An isoleucine in a loop of the target, a PilZ domain-containing protein from Nitrospirota, is the meeting point for this nanobody's CDR1, CDR3 and framework. All structures and binding outcomes here are computer predictions rather than measurements.

Target: MVVRKHPRFPVTFSGTLVQPDKLRYPGSLRDLSVKGCRVESIIRPFTGMQLEIHLELPGEATPLTVTKAAVRWTGSAGIGVEFLTVAPPQQERLNRIVQQLSSQAGHA

Starting nanobody: QVQLVESGGGLVQAGGSLRLSCAASGFTGSILASAWYRQAPGKQRELVAAIYSDGSTQYADFVKGRFTISRGNAKNTVYLQMNSLSVEDTAVYYCATQIRLGRPITKLYWGQGTQVTVSS

This is the structural model for those sequences.
Amino acid sequence: MVVRKHPRFPVTFSGTLVQPDKLRYPGSLRDLSVKGCRVESIIRPFTGMQLEIHLELPGEATPLTVTKAAVRWTGSAGIGVEFLTVAPPQQERLNRIVQQLSSQAGHA
Amino acid sequence: QVQLVESGGGLVQAGGSLRLSCAASGFTGSILASAWYRQAPGKQRELVAAIYSDGSTQYADFVKGRFTISRGNAKNTVYLQMNSLSVEDTAVYYCATQIRLGRPITKLYWGQGTQVTVSS
């Protein structure tokens, strides 16, 4: 049995990638964990780039904001992103959605 | 189902011009961004040009002002005007489009590609 420290769940959430100069790019989240996500985007940032991410969540009008995230890899599967700074109210929202995804997937 | 269909490729002599078209269909949402990529044999797919919903554009350095990306009036078609073509531009050109299908769902789609061959 393999136990993952921070399990990843498949999603199809819309996200906006915000670069330091306030340029905004559309993204499609493909998986999500409490520590990061995989994103598909028409634009490929470089590894190590820091950015802000806004996630649209089902049934919520206000996007979930990750204030600081880092690009850890880019490749054929998209862009790997690690969350670095999440304000406490946003962290609570992130934890809640990941818990819901875990419950739907039957993850133990 | 969402389809992206590229057209306008073909054989052209060096110094010539081609206009590529990419038509998106099979969805009810909106296009957030479109791009042209190319892939030559034995090489990795690389960005050529991108256009965003606000009309802003981005070009690869190798374009050097020779190509122009634009959208049609209906915004479901994107074009790549390619001028001053050289043999190094020979590749399969792919359209990529990021489409909002409905809140909160957004997906990236790829076309099947159109061949551009530049002869000297």
């Amino acid at each position: 049995m393999v136990v993952r420290k921070h399990p990843r769940f498949p999603v199809t959430f819309s996200g906006t990638l915000v670069q330091p100069d306030k340029l905004r790019y559309p993204g499609s989240l493909r998986d999500l964990s409490v520590k990061g996500c995989r994103v598909e985007s028409i634009i490929r940032p470089f590894t190590g780039m820091q950015l802000e991410i806004h996630l649209e969540l089902p049934g919520e009008a206000t996007p979930l904001t990750v204030t600081k995230a880092a690009v850890r890899w880019t490749g054929s599967a998209g862009i790997g992103v690690e969350f670095l700074t999440v304000a406490p109210p946003q962290q609570e929202r992130l934890n809640r959605i990941v818990q819901q995804l875990s419950s739907q997937a039957g993850h133990a | 189902q969402v389809q992206l269909v590229e057209s306008g490729g073909g054989l052209v002599q060096a110094g010539g011009s081609l206009r590529l078209s990419c038509a998106a269909s099979g969805f009810t949402g909106s296009i957030l961004a479109s791009a042209w990529y190319r892939q030559a044999p034995g090489k990795q797919r690389e960005l050529v040009a991108a256009i965003y919903s606000d009309g802003s554009t981005q070009y690869a350095d190798f374009v050097k002002g020779r190509f122009t990306i634009s959208r049609g009036n209906a915004k479901n078609t994107v074009y790549l005007q390619m001028n001053s073509l050289s043999v190094e531009d020979t590749a399969v050109y792919y359209c990529a489009t990021q489409i909002r299908l409905g809140r909160p769902i957004t997906k990236l789609y790829w076309g099947q590609g159109t061949q551009v061959t530049v002869s000297s």

That isoleucine is Ile42. The binder's CDR3 also reaches across target Ser28 and Ser14 to Glu56. Numbering is sequential along each chain, not an antibody scheme, and every replacement is in the binder.

## Mutant 1: position 52

Tyr52 to Phe removes a hydroxyl from a CDR2 ring lying against target Tyr25 and Ile43. The mutant ranks better and becomes the running best. Phe keeps those neighbours and adds target Pro26 and Ile42, suggesting that this greasy patch prefers a nonpolar ring.

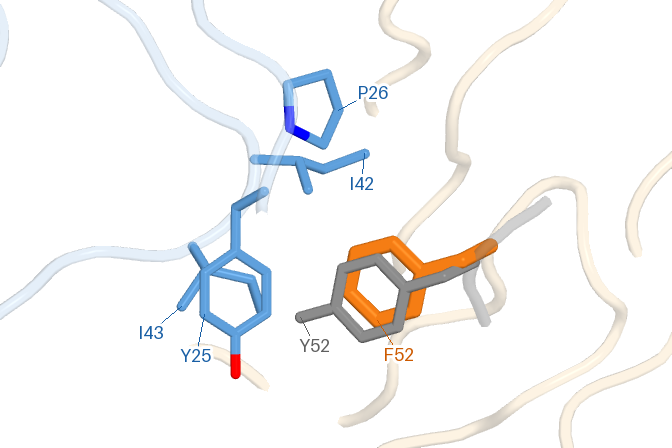
Tyr52 to Phe (old side chain gray, new orange), with target Tyr25, Pro26, Ile42 and Ile43 in blue. The close-ups each come from a single predicted structure, whose polar contacts are dashed; the text counts only contacts that most of the models share.

## Mutant 2: positions 52, 98, 100

Phe52 to Trp enlarges that ring, alongside Gln98 to Ala and Arg100 to Phe in CDR3. Gln98 hydrogen-bonds to target Ser28 and the backbone of Glu40 and Ile42, while Arg100 salt-bridges to target Glu56. This ranks far worse. No reliable binding mode emerges, and the lost salt bridge is one possible cause.

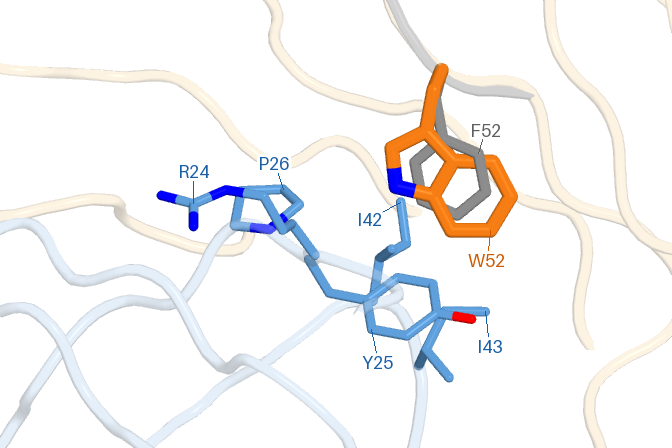
Phe52 to Trp, overlaid on the earlier pose, with target Tyr25, Pro26 and Ile43.

## Mutant 3: positions 50, 103, 105

The replacements are Ala50 to Val, Arg103 to Asn and Ile105 to Ser. Ala50 in CDR2 grazes target Ile43. In CDR3, Arg103 engages target Glu56 and the Ala61 backbone, and Ile105 brushes target Thr12. The combination is expected to reduce affinity. Ser105 hydrogen-bonds to Thr12, but Asn103 finds no lasting partner and binder Thr106 loses its bond to target Ser14, probably outweighing that gain.

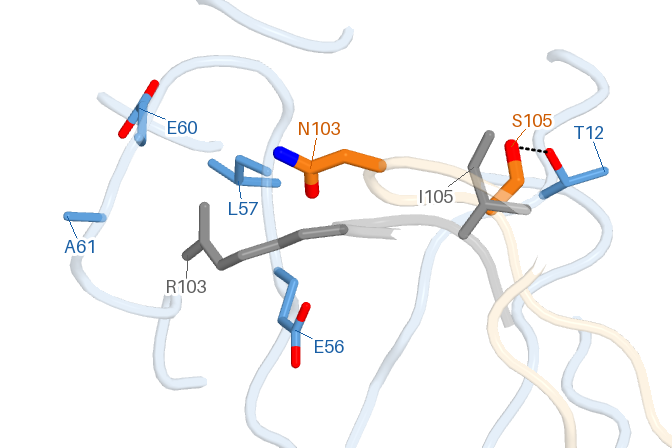
Arg103 to Asn and Ile105 to Ser, with target Thr12, Glu56 and Ala61.

## Mutant 4: position 106

Thr106 to Phe changes a CDR3 residue that hydrogen-bonds to target Ser14 and, through its backbone, to target Ser28. Predicted affinity falls sharply, and the binder cannot be placed confidently. The ring cannot replace the hydroxyl's bond and is probably too large.

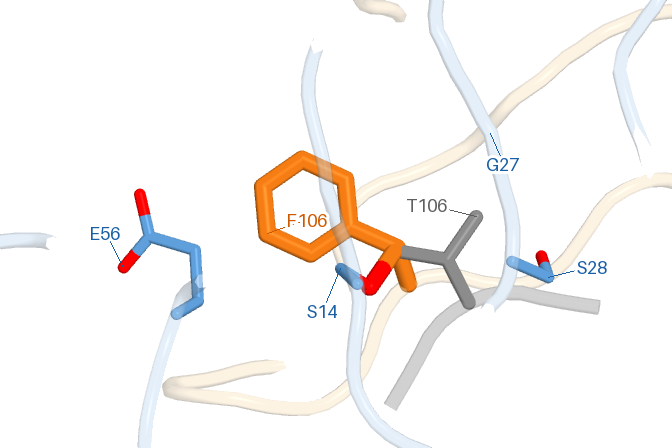
Thr106 to Phe, with target Ser14, Gly27 and Ser28.

## Mutant 5: positions 98, 103, 106

Gln98 to Leu, Arg103 to Tyr and Thr106 to Asn alter the polar partners of target Ser28, Glu56 and Ser14, respectively. Together they are expected to enhance affinity, and all enter the running best.

Leu98 gives up hydrogen bonds but stays against target Pro26 and Gly27. Tyr103 bonds to the target backbone at Leu57 and Glu60. Asn106 keeps the Ser14 bond and adds one to the Gly27 backbone. The new bonds may offset the losses, though no replacement can be credited alone.

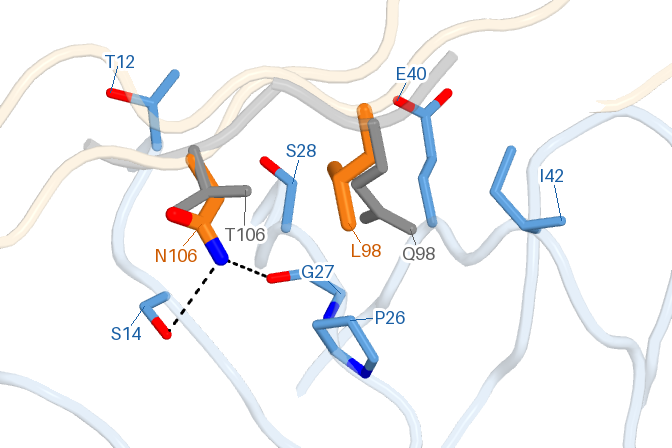
Thr106 to Asn and Gln98 to Leu, with target Ser14, Pro26, Gly27 and Ser28.

## Mutant 6: positions 104, 106, 107

Here CDR3 takes Pro104 to Leu, Asn106 to Tyr and Lys107 to His. Pro104 pairs backbones with target Ser14 and rests against Glu56, Leu57 and Pro58. Asn106 also bonds to Ser14, and Lys107 skims target Ser28. The mutant ranks far worse. It has no dependable pose, consistent with the earlier trouble fitting a ring at 106.

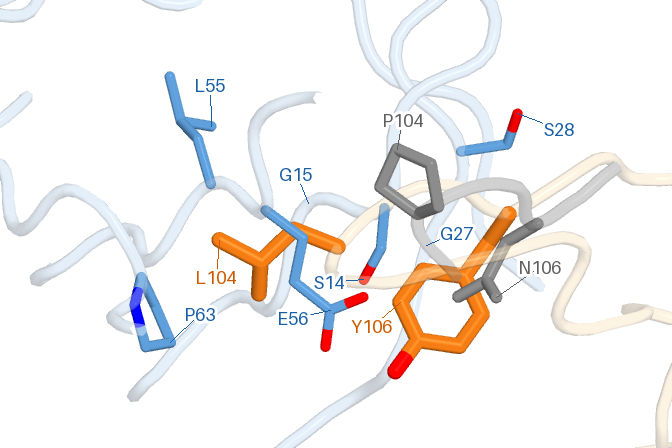
Asn106 to Tyr and Pro104 to Leu, overlaid on the earlier pose, with target Ser14, Ser28 and Glu56.

## Mutant 7: positions 32, 104, 108

Leu32 to Glu, Pro104 to Tyr and Leu108 to Lys change the same proline plus leucines touching target Pro26 (from CDR1) and Glu40 (from CDR3). A large drop in affinity is predicted, with no trustworthy complex. Either the new charges or a looser loop could be responsible.

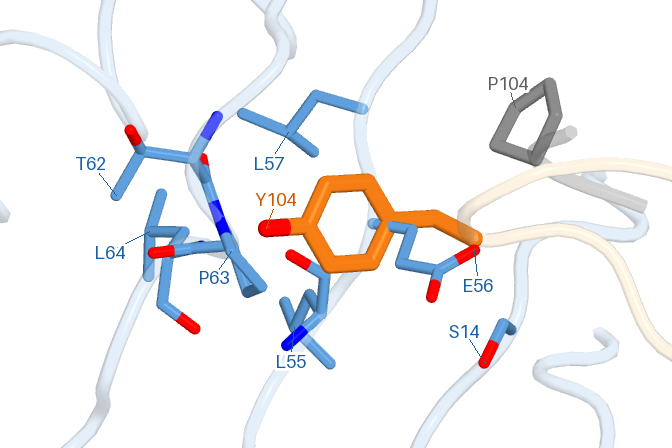
Pro104 to Tyr, overlaid on the earlier pose, with target Ser14, Glu56 and Leu57.

## Mutant 8: positions 104, 105, 106

Pro104 to Met, Ile105 to His and Asn106 to Tyr rewrite the stretch running along target Thr12 and Ser14. The result ranks far worse, and its placement is uncertain. Proline loss again coincides with a ring at 106, so their effects cannot be separated.

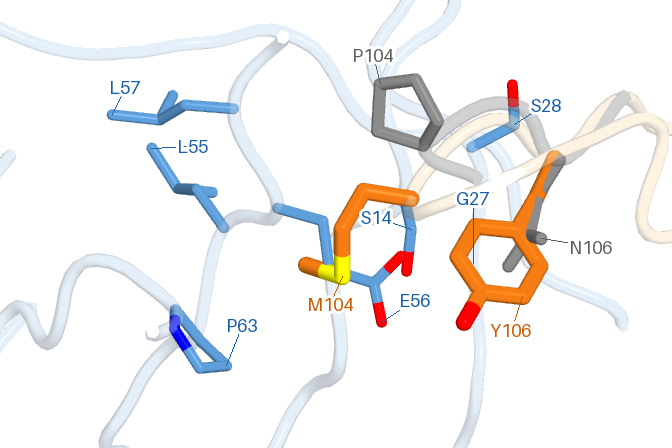
Asn106 to Tyr and Pro104 to Met, overlaid on the earlier pose, with target Ser14, Ser28 and Glu56.

## Mutant 9: positions 100, 104, 108

Arg100 to Lys and Pro104 to Val change neighbours of target Glu56, while Leu108 to Trp adds bulk beside target Glu40. This is expected to reduce affinity greatly. Without a credible pose, contacts cannot explain it, though proline's rigidity may matter.

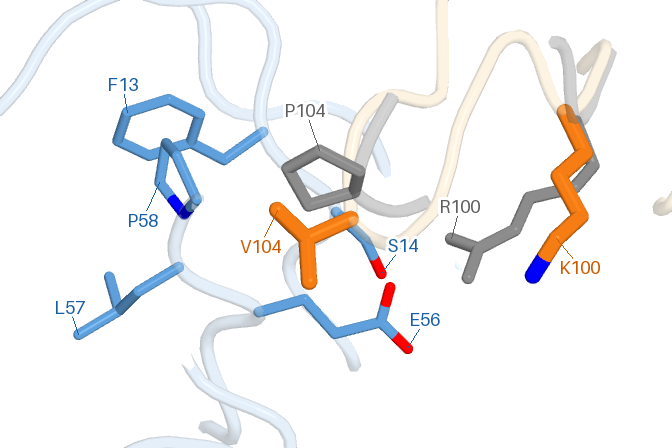
Pro104 to Val and Arg100 to Lys, overlaid on the earlier pose, with target Ser14, Glu56 and Pro58.

## Mutant 10: position 100

Arg100 to Ser alone replaces a salt-bridge partner of target Glu56. It ranks far worse, leaving no convincing binding mode. Serine is short and neutral, so the charge pair likely anchors CDR3.

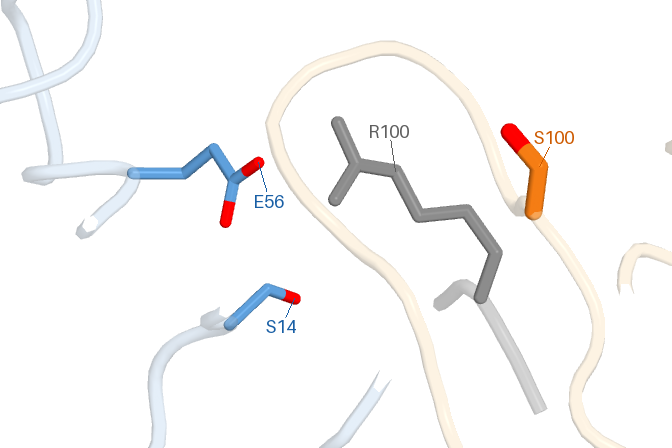
Arg100 to Ser, with target Ser14 and Glu56.

## Mutant 11: position 105

Ile105 to Tyr puts a ring where the side chain leans on target Thr12. It is expected to enhance affinity and joins the running best. Tyr105 covers target Phe13 as well as Thr12, and binder Leu108 picks up target Ile42. The broader contact plausibly explains the gain.

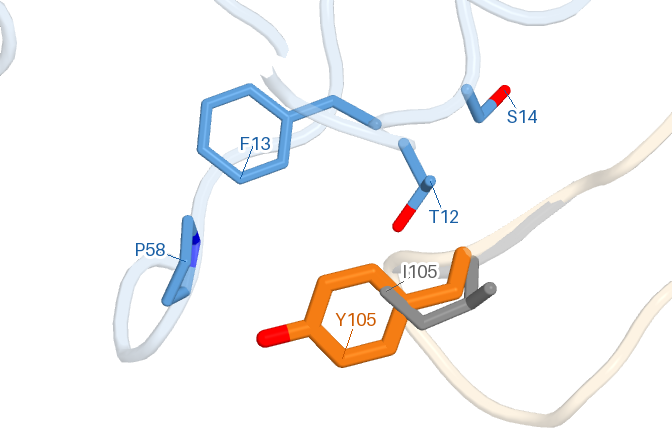
Ile105 to Tyr, with target Thr12 and Phe13.

## Mutant 12: positions 58, 103, 106

Gln58 to Lys, in CDR2, accompanies Tyr103 to Arg and Asn106 to Ser. Binder Gln58 hydrogen-bonds to target Tyr25 and touches Ile43, Tyr103 bonds to the target's Leu57 and Glu60 backbone, and Asn106 links target Ser14 and Gly27. The set ranks better and becomes the running best.

Lys58 retains only Ile43. Arg103 restores its salt bridge to target Glu56 and bonds to the Glu60 and Ala61 backbone, while Ser106 preserves asparagine's hydrogen bonds. The recovered charge pair may help, but it is not tested separately.

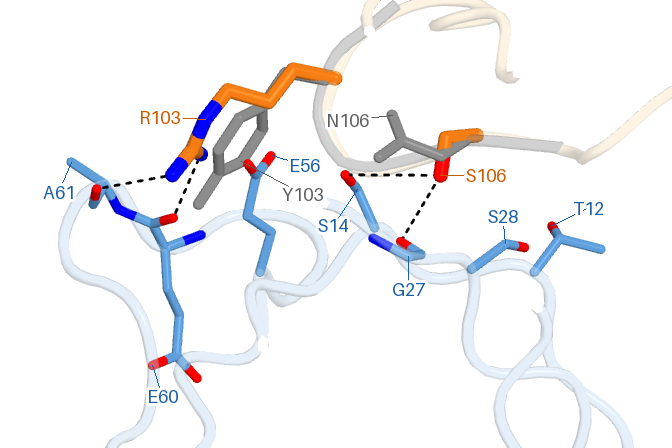
Asn106 to Ser and Tyr103 to Arg, with target Ser14, Gly27, Glu56, Glu60 and Ala61.

## Mutant 13: positions 96, 98, 103

Ala96 to Leu, Leu98 to Asn and Arg103 to Lys affect CDR3's faint contact with target Ile42, its cover of Pro26 and Gly27, and a salt bridge to Glu56. Predicted affinity drops steeply. Leu96 meets Ile42 and Asn98 bonds to target Ser28, but Lys103 only grazes Glu56 and Ala61. Charge alone may not substitute for arginine's reach and hydrogen bonding.

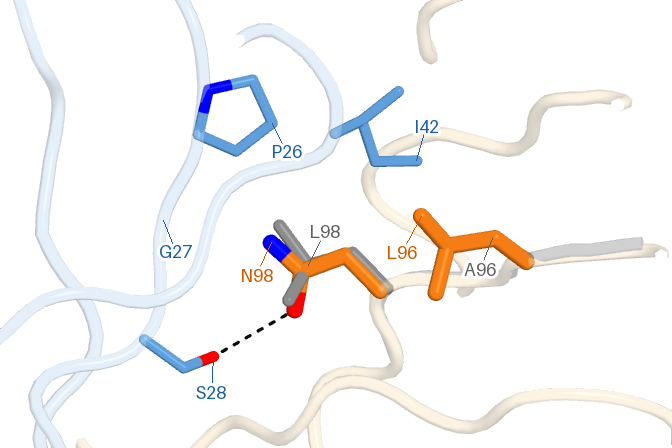
Leu98 to Asn and Ala96 to Leu, with target Pro26, Gly27, Ser28 and Ile42.

## Mutant 14: position 107

Lys107 to Arg swaps positive side chains near target Arg30. The ranking is essentially unchanged, so the running best keeps lysine. Arg107 now touches Arg30, but the like charges remain close, perhaps cancelling any benefit.

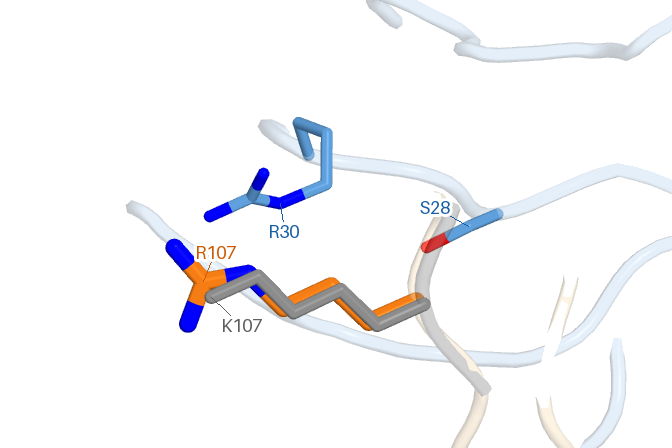
Lys107 to Arg, with target Ser28 and Arg30.

## Mutant 15: position 108

Leu108 to Asn puts an amide where leucine lies against target Glu40 and Ile42. The mutant ranks far worse. Asn108 bonds to the Glu40 backbone, but both it and binder Ala35 lose Ile42. New contacts elsewhere with target Ile42 and Ile43 apparently cannot make up for that nonpolar cover.

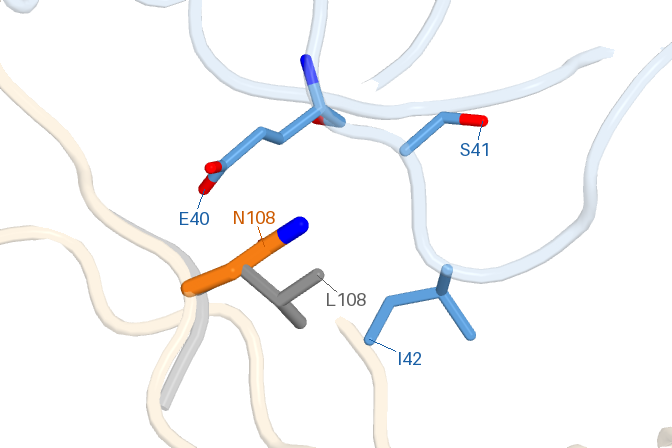
Leu108 to Asn, with target Glu40, Ser41 and Ile42.

## Mutant 16: position 103

Arg103 to Leu places a hydrocarbon where arginine engages target Glu56, Glu60 and Ala61. It is expected to reduce affinity substantially. Leu103 makes no persistent contact, the binder shifts, and its Ser106 loses bonds to target Ser14 and Gly27. Polar contacts at 103 seem to keep the loop aligned.

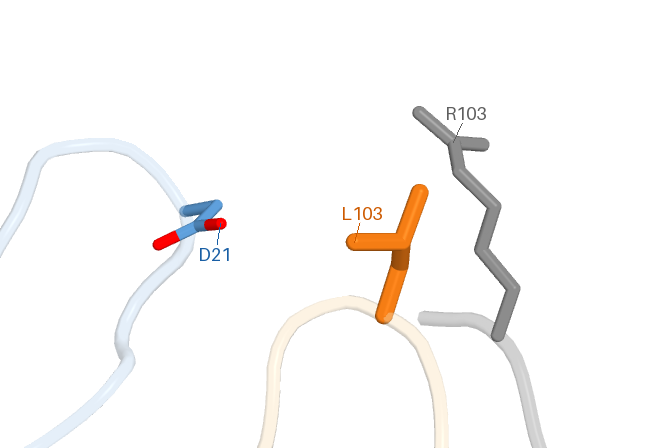
Arg103 to Leu, with the old binder overlaid on the new pose and target Asp21 drawn.

## What the predictions favor

The best design is mutant 12, which ranks far better than the start: QVQLVESGGGLVQAGGSLRLSCAASGFTGSILASAWYRQAPGKQRELVAAIFSDGSTKYADFVKGRFTISRGNAKNTVYLQMNSLSVEDTAVYYCATLIRLGRPYSKLYWGQGTQVTVSS

It carries Tyr52 to Phe, Gln58 to Lys, Gln98 to Leu, Ile105 to Tyr and Thr106 to Ser.

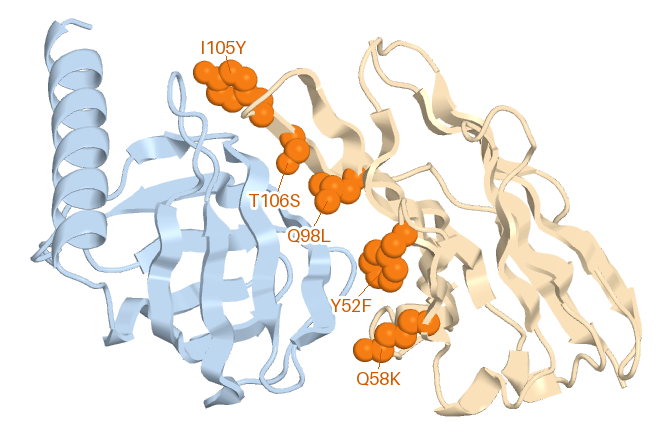
The final complex, target pale blue and binder pale orange, with side chains that differ from the start as orange spheres.

The predictions favor nonpolar cover over the target's Tyr25, Pro26, Ile42 and Ile43 patch. Single replacements support binder Phe52 and Leu108, while Leu98 and Lys58 appear only in combinations.

Toward target Glu56, they favor Arg100 and a long hydrogen-bonding side chain at binder position 103, where arginine and tyrosine both feature in improvements. Along target Thr12 to Ser14, they favor Tyr105 followed by a small polar residue such as Ser or Asn. Binder Pro104 looks worth keeping, although it is never changed alone.

The clearest things to avoid in the binder are a ring at 106, a short neutral residue at 100, a purely aliphatic one at 103 and a small polar one at 108.